User: The target is a DUF2087 domain-containing protein from Shouchella: MKIGQLEKENIIRHFIGKDGRLKTIPAKFKKKLILLEHMLTGLEENIVYEEREINAHIQSFHDDFATIRRAWVETGFMERKEGRYTLVSPAKRPAFFNETN
The starting design is an antibody Fv: VH: QVQLQQSGPRLVRPSQTLSLTCAISGDSVSALFVSWSWIRQSPSRGLEWLGRTYFRNGWSNDYAVSVKSRITVNPDTSRNQFTLQLNSVTPEDTALYYCARAPSELLLEGGYGFDYWGQGTLVTVSS VL: QSALTQPASVSGSPGQSITISCTGTSSDVGKYSYWNWYQQHPDKAPKVLLYEAKKRASGVSSRFSGSKSGNTASLTISGLQAEDQADYHCSSLSDDDQYVFGGGTKLTVL

Co-folded model of the target and the binder:
């Protein structure tokens, strides 16, 4: 059973409009993580992205691309080196749900 | 309470390497959702961010464009500290150097603001 | 040359209000810029006053307030007190993740 998946879907429906755009950035950390992960949709592992490509990808979801881009680096969803970005595979990402206590 | 204590020499000759250390108490240099920066202050340049180190999936650094060819910021987890190395200094590097902590905005408060600072170290670069 | 422009000095009398501006270019600051304000007394490290343009740091008096519009952030100090005499610095995090500071503003309380 994927209880976490149902929770993710409910949160996405609340914060993502029918146009696929983020209405507002949630304040709660777990909700932020779920939406940050959702906005990775369409990015591929093993591709090195230039910053402008990452900014353009985020702009399909939200106008404030710099806030989202920084959050991806801070959460470990992406790594940044000299203005170039790579997607961190799901197996290597921090398990933030276990850090609540 | 988080405290940052700086140490290092106050006089460095031109062309040498400026080295400073920032010891951390009340937090860990490897803590998630914070970063550890070096910032300097001079009358001609005001406050100037130099670079940072932080731990996420491993250690990472970001450096100011103006110094990226000469700077290294290193963590030391065993001593719970981080260091500044600035190579090939000139008199223009004379400044009051600070270390500082910045929490991530992913935590509810104080994101990207420098909330704790070291006491400052005035470093003079001259012959 | 700072990427953010502040007035070099401002002054006011006790009990009055003053406002310090901080203006960047669109390449350094924009609609979604993240703004911080710091107070620095002589011979001391800066102390964060405001983050995210208007959120007060813990323990900061409600006499300090902030706003932003376009590429400009403003710090307002109401009910000026002698202890407010200090240097005030703005900062922003640029779109390419460089921290930038203004040149600083010396506030004199007359």
How does it sit on the target?

Model: Every structure and binding outcome here comes from a computational prediction, not a measurement. Numbering is sequential along each chain.

Light-chain Asp97 forms salt bridges with target Arg69, Arg70 and Arg80, while heavy-chain Arg52 and Arg56 pair with target Glu74. Heavy-chain Leu32, Phe33 and Leu106 together cover the target's hydrophobic Phe29 and Phe96. This design is the first baseline.

User: Suppose someone swaps in light-chain Ser94Thr + Asp97Ser. Is that an upgrade for binding?

Model: No, a large predicted downgrade. In CDR-L3, Ser94 only grazes target Arg70, while Asp97 engages the target's arginine cluster. The candidate cannot be placed reliably. Losing the negative charge is a plausible cause, but the mutations are not separated.

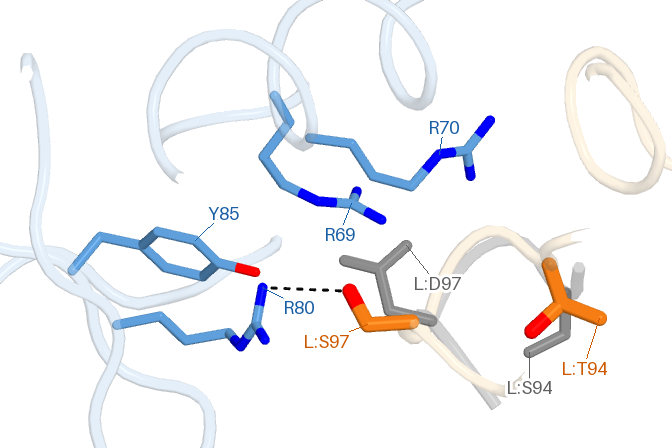
Light-chain Ser94Thr + Asp97Ser, with old side chains gray, new ones orange, and target Arg69, Arg70 and Arg80 blue. Dashes in these pictures mark polar contacts in a single prediction; the text follows the consensus of the predictions, so the two can differ.

User: Say whether heavy-chain Leu106Ile hurts or helps binding.

Model: Neither, in the prediction. This CDR-H3 leucine rests against target Phe29, Glu74 and Thr75. Isoleucine keeps those contacts and adds target Ala71 and Lys32, including a backbone hydrogen bond to the lysine. Either aliphatic shape seems to suit the patch, and the baseline stays.

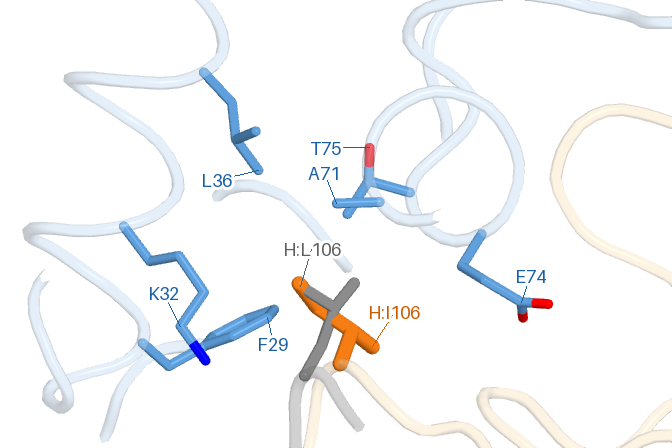
Heavy-chain Leu106Ile with target Phe29, Lys32, Ala71, Glu74 and Thr75.

User: True or false: heavy-chain Arg56Tyr strengthens binding.

Model: False; predicted binding is essentially unchanged. Arg56 in CDR-H2 lies against target Glu74, forming a salt bridge and a hydrogen bond to its backbone. Tyrosine retains only the packing. New hydrogen bonds, from heavy-chain Tyr112 to target Glu74 and light-chain Tyr34 to target Thr67, may compensate. Arginine stays.

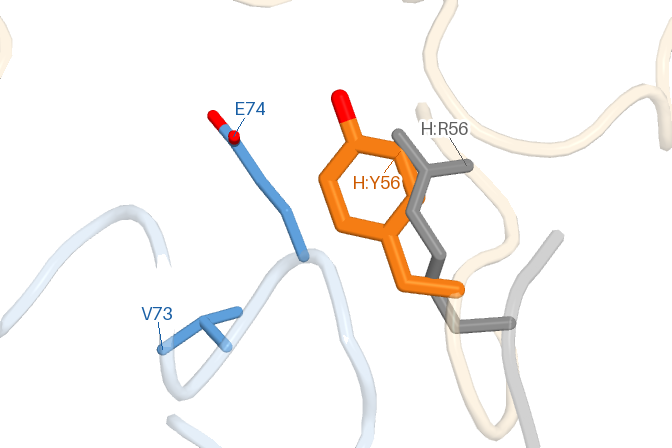
Heavy-chain Arg56Tyr with target Val73 and Glu74.

User: Pick the word for binding with light-chain Leu93Tyr: stronger or weaker?

Model: Weaker, by a wide predicted margin. Leu93 in CDR-L3 leans on target Arg70, and with tyrosine no dependable binding arrangement emerges. The larger, rigid ring may not fit beside that arginine.

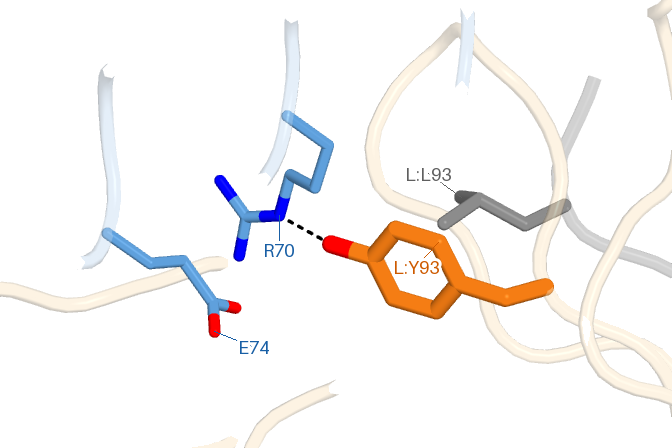
Light-chain Leu93Tyr with target Arg70 and Glu74.

User: How does light-chain Ser94Tyr change affinity?

Model: It is predicted to lower it sharply. Serine only brushes target Arg70, and the candidate's placement is uncertain, so contacts do not explain the loss. An aromatic ring might disturb the loop that presents light-chain Leu93 and Asp97.

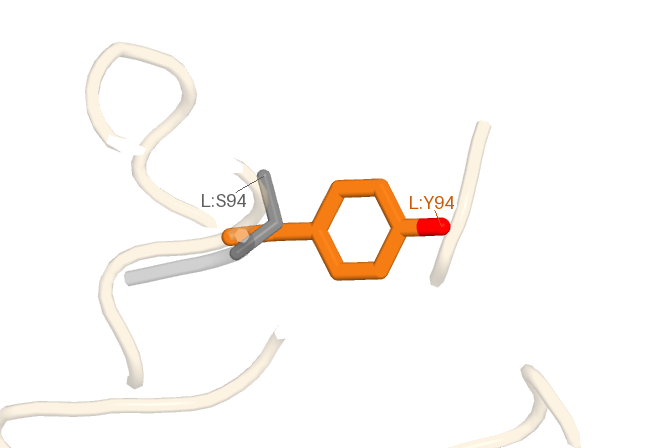
Light-chain Ser94Tyr laid onto the baseline's pose, with no target residue close enough to draw.

User: If heavy-chain Asn57Ser is made, does the binder lose grip?

Model: No, its predicted grip tightens. Asn57 in CDR-H2 skims target Gly76, Glu79, Val88, Lys92 and Pro94. Serine hydrogen-bonds to Glu79 and sits against Val88, suggesting that its short hydroxyl side chain fits this spot more precisely. The candidate becomes the baseline.

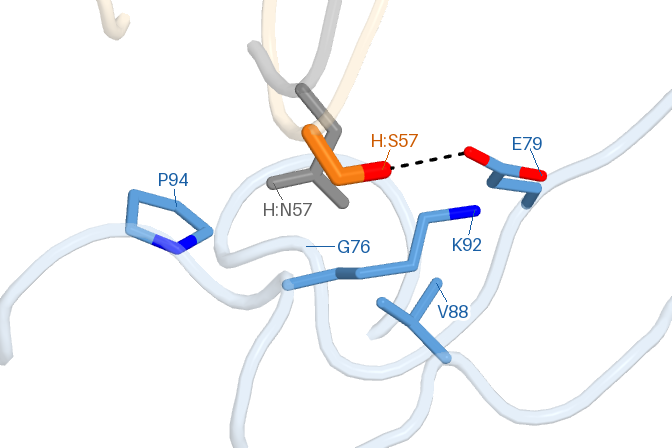
Heavy-chain Asn57Ser with target Gly76, Glu79, Val88, Lys92 and Pro94.

User: Would heavy-chain Arg56Tyr + light-chain Leu93Glu be an upgrade?

Model: No, a steep computed downgrade, with no trustworthy pose. In the baseline, Arg56 holds target Glu74, and Leu93 meets target Arg70 through packing and a backbone hydrogen bond. Arg56Tyr alone is neutral on the starting design, which casts suspicion on Leu93Glu despite its complementary charge, though the combination could be responsible.

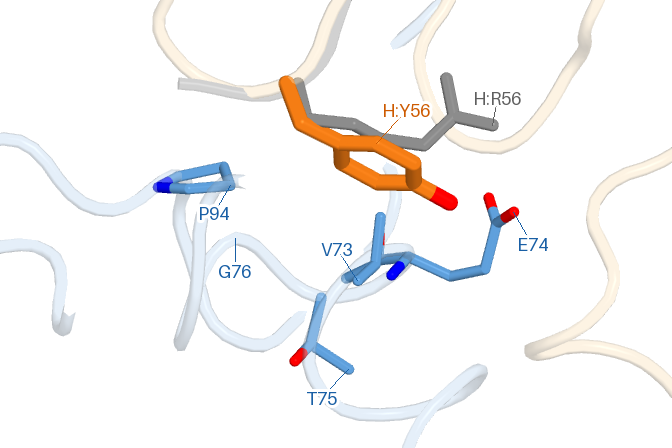
Heavy-chain Arg56Tyr laid onto the baseline's pose, with target Val73, Glu74 and Thr75.

User: Does heavy-chain Leu32Thr + Ser57Arg hurt or help?

Model: It hurts predicted binding. Leu32 in CDR-H1 touches target Pro94, whereas threonine finds no lasting partner. Arg57 keeps target Val88 and reaches target Lys92, bonding to its backbone, but gives up the hydrogen bond to target Glu79. Either loss could matter.

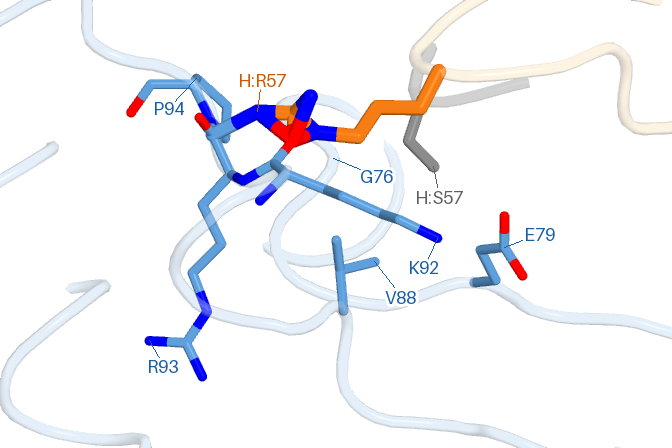
Heavy-chain Ser57Arg with target Glu79, Val88, Lys92 and Pro94.

User: True or false: heavy-chain Gly58His + Ser104Lys strengthens binding.

Model: False; modelled binding gets weaker. In CDR-H2, His58 hydrogen-bonds to target Glu79, which glycine hardly reaches, but heavy-chain Ser57 loses its hold on target Glu79 and Val88. In CDR-H3, Lys104 lies against target Glu74 as serine does. Histidine may displace a useful neighbour, although the lysine's share is unknown.

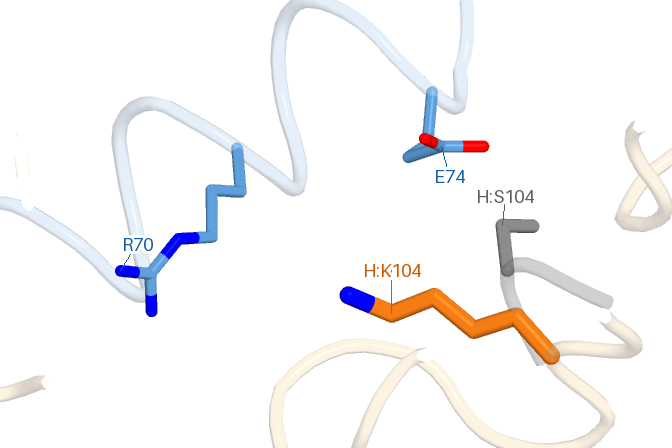
Heavy-chain Ser104Lys with target Arg70 and Glu74.

User: Stronger or weaker with heavy-chain Leu106Ser + Leu108Glu?

Model: Much weaker, as predicted binding goes. Leu106 nestles against target Phe29, Ala71 and Glu74, while serine keeps only a faint touch on Phe29. Position 108 has no stable target contact with either side chain. Lost hydrophobic packing is a likely contributor, but the added charge cannot be ruled out.

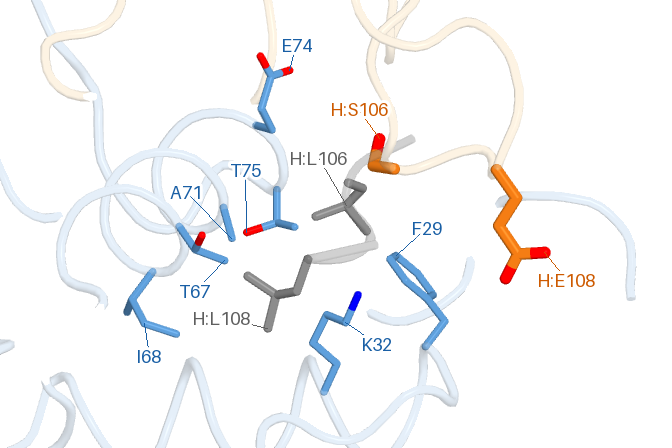
Heavy-chain Leu106Ser + Leu108Glu with target Phe29, Lys32, Ala71 and Glu74.

User: How does heavy-chain Leu108Gly change affinity?

Model: It is expected to raise it. Neither residue holds the target directly, but their CDR-H3 neighbours shift. Heavy-chain Leu106 leaves target Glu74 and gains a backbone hydrogen bond to target Lys32, while heavy-chain Leu107 meets target Ile25 and Lys32. Glycine's flexibility may let the loop settle better. This mutation joins the baseline.

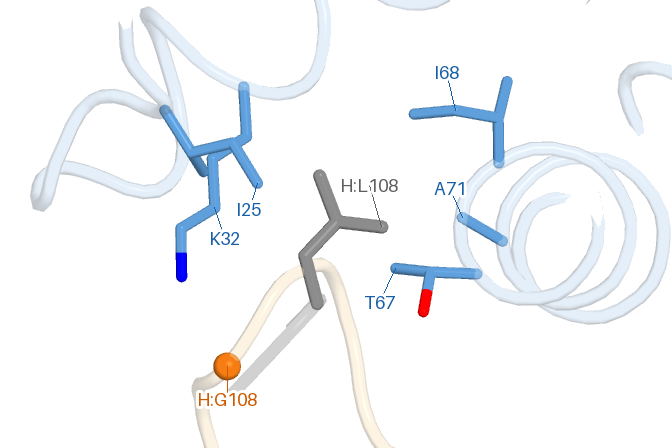
Heavy-chain Leu108Gly with target Ile25, Lys32, Thr67, Ile68 and Ala71.

User: With heavy-chain Phe33Leu + Tyr112Trp, would the binder lose grip?

Model: No, its modelled grip tightens. In CDR-H1, leucine keeps phenylalanine's contacts with target Phe29 and Phe96 and trades target Thr75 for Glu74. In CDR-H3, Tyr112 has no persistent contact in this baseline, whereas tryptophan lies against target Arg70 and Glu74, perhaps because its broader ring spans them. The recently gained contacts with target Ile25 and Lys32 disappear. Neither mutation can be credited alone, and both enter the baseline.

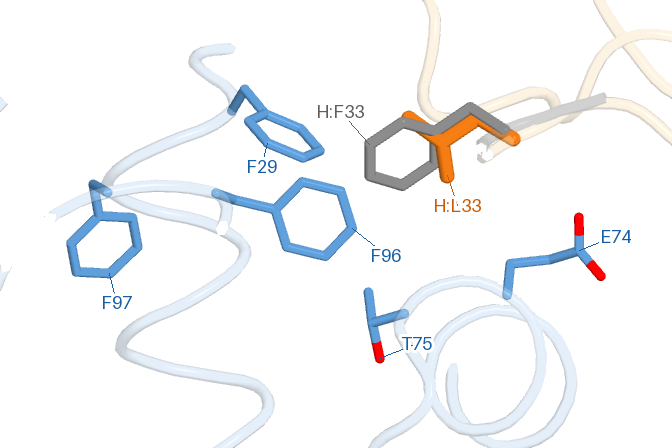
Heavy-chain Phe33Leu with target Phe29, Glu74, Thr75 and Phe96.

User: Suppose heavy-chain Arg56Leu + Ser60Asp goes in. Is that an upgrade?

Model: No, a severe predicted downgrade that leaves the docking uncertain. Leucine cannot reproduce arginine's salt bridge or hydrogen bond with target Glu74. Ser60 has no regular target partner, but aspartate adds negative charge to a loop facing target Glu74 and Glu79. Either change could spoil the match.

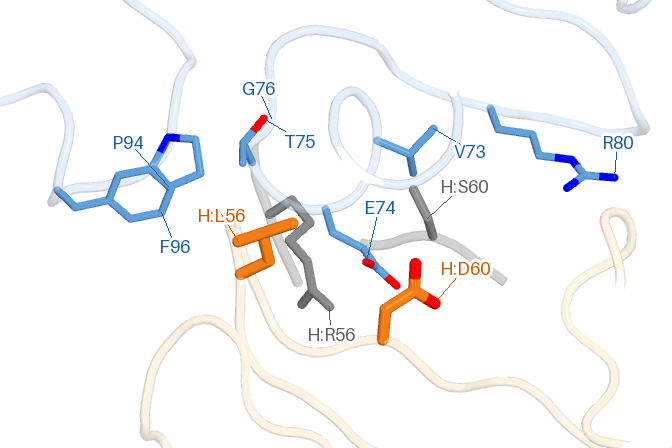
Heavy-chain Arg56Leu + Ser60Asp with target Val73, Glu74 and Arg80.

User: Say whether light-chain Ser94Asn hurts or helps.

Model: Neither, according to the prediction. In this baseline, Ser94 hydrogen-bonds to target Arg70 through its own backbone, and asparagine does the same. That bond needs no particular side chain, which may explain the tie. Serine stays.

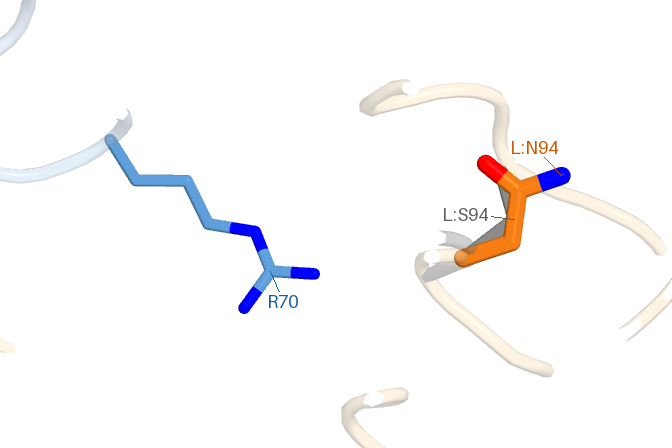
Light-chain Ser94Asn with target Arg70.

User: True or false: light-chain Ser94Lys + Asp97Gly strengthens binding.

Model: False; computed binding weakens. Lys94 loses the backbone bond to target Arg70, and Gly97 forfeits the salt bridges to target Arg69, Arg70 and Arg80. Light-chain Tyr32 also loses contacts with target Asp63 and Asp64. Together the mutations make the loop more positive, which probably suits the arginine cluster poorly.

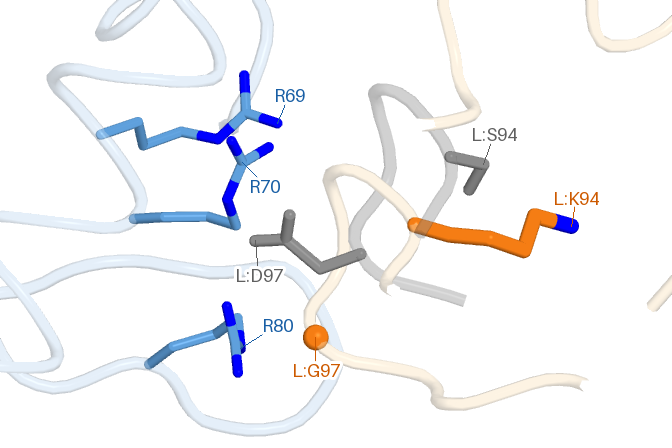
Light-chain Ser94Lys + Asp97Gly with target Arg69, Arg70 and Arg80.

User: Pick the word for heavy-chain Arg56Lys: stronger or weaker?

Model: Far weaker in the prediction, although the charge is conserved. Lysine leaves target Glu74, forms a salt bridge with target Glu79 and bonds to the backbones of target Val73 and Met78. Heavy-chain Ser57 loses target Glu79 and Val88, and heavy-chain Ser104 loses target Glu74. Since the tolerated tyrosine stays on Glu74, placement appears to matter more than charge alone.

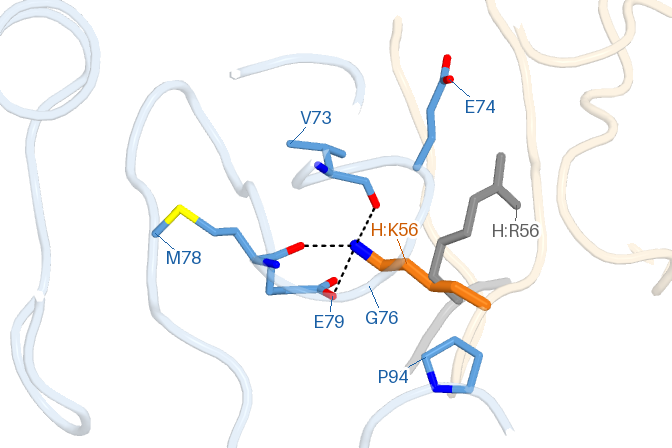
Heavy-chain Arg56Lys with target Val73, Glu74, Met78 and Glu79.

User: How does light-chain Ser94Arg change affinity?

Model: It probably leaves it unchanged, going by the model. Arginine preserves serine's backbone hydrogen bond to target Arg70, so neither length nor positive charge seems harmful here in itself. The baseline stays.

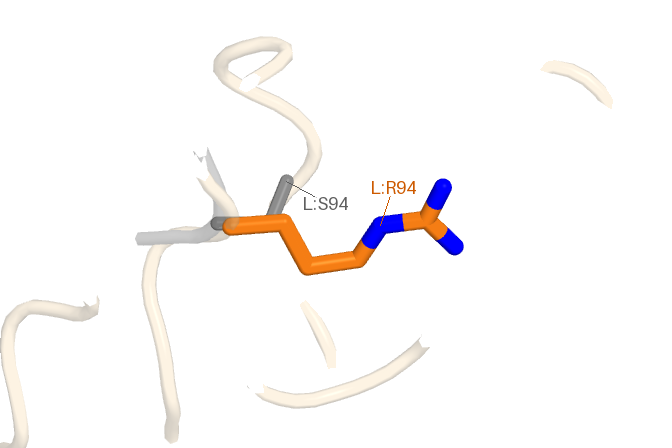
Light-chain Ser94Arg, with no target residue close enough to draw.

User: If light-chain Asp97Glu is made, does the binder lose grip?

Model: Yes, its predicted grip loosens. Glutamate keeps the salt bridges to target Arg69 and Arg70 but loses the one to Arg80, while still touching it. Heavy-chain Arg52 also loses its salt bridge with target Glu74. The extra methylene may push the carboxylate out of position.

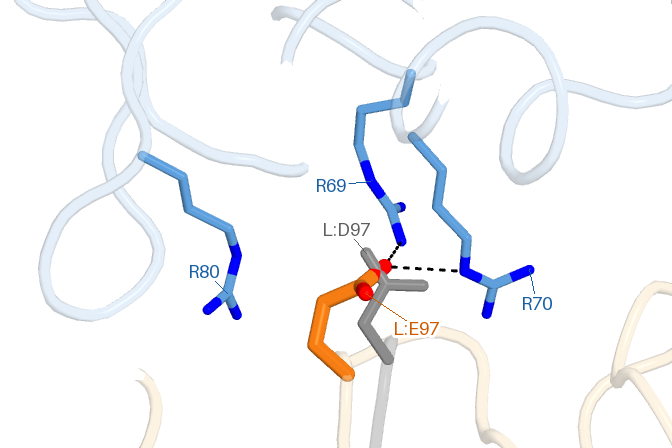
Light-chain Asp97Glu with target Arg69, Arg70 and Arg80.

User: Which design comes out best overall?

Model: The one with heavy-chain Phe33Leu + Asn57Ser + Leu108Gly + Tyr112Trp and the starting light chain. It is predicted to bind far better than the start, with moderate confidence in its interface.

Its sequence is: VH: QVQLQQSGPRLVRPSQTLSLTCAISGDSVSALLVSWSWIRQSPSRGLEWLGRTYFRSGWSNDYAVSVKSRITVNPDTSRNQFTLQLNSVTPEDTALYYCARAPSELLGEGGWGFDYWGQGTLVTVSS VL: QSALTQPASVSGSPGQSITISCTGTSSDVGKYSYWNWYQQHPDKAPKVLLYEAKKRASGVSSRFSGSKSGNTASLTISGLQAEDQADYHCSSLSDDDQYVFGGGTKLTVL

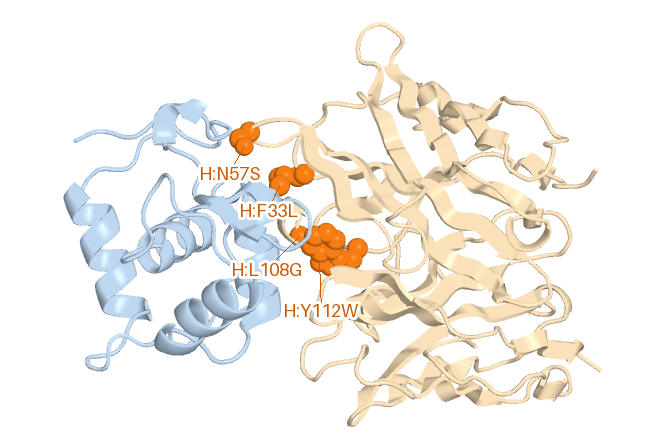
The whole final complex, with the target pale blue, the binder pale orange and side chains that differ from the start as orange spheres.

User: What does this target want from a binder?

Model: At target Arg69, Arg70 and Arg80, the predictions favor aspartate at light-chain 97, even over glutamate, with leucine at light-chain 93. Light-chain 94 contributes through its backbone and accepts serine, asparagine or arginine.

Around target Glu74 and Glu79, they favor a residue at heavy-chain 56 that stays on Glu74, either arginine or, in the starting design, tyrosine, beside a small hydrogen-bonding serine at 57. Target Phe29 suits leucine or isoleucine at heavy-chain 106, with flexible glycine nearby at 108. Heavy-chain Leu33 and Trp112 are favored as a pair, covering target Phe29, Phe96, Arg70 and Glu74.

They argue against tyrosine at light-chain 93 or 94, lysine at heavy-chain 56, and combinations that remove the charge at light-chain 97 or the hydrophobic side chain at heavy-chain 106.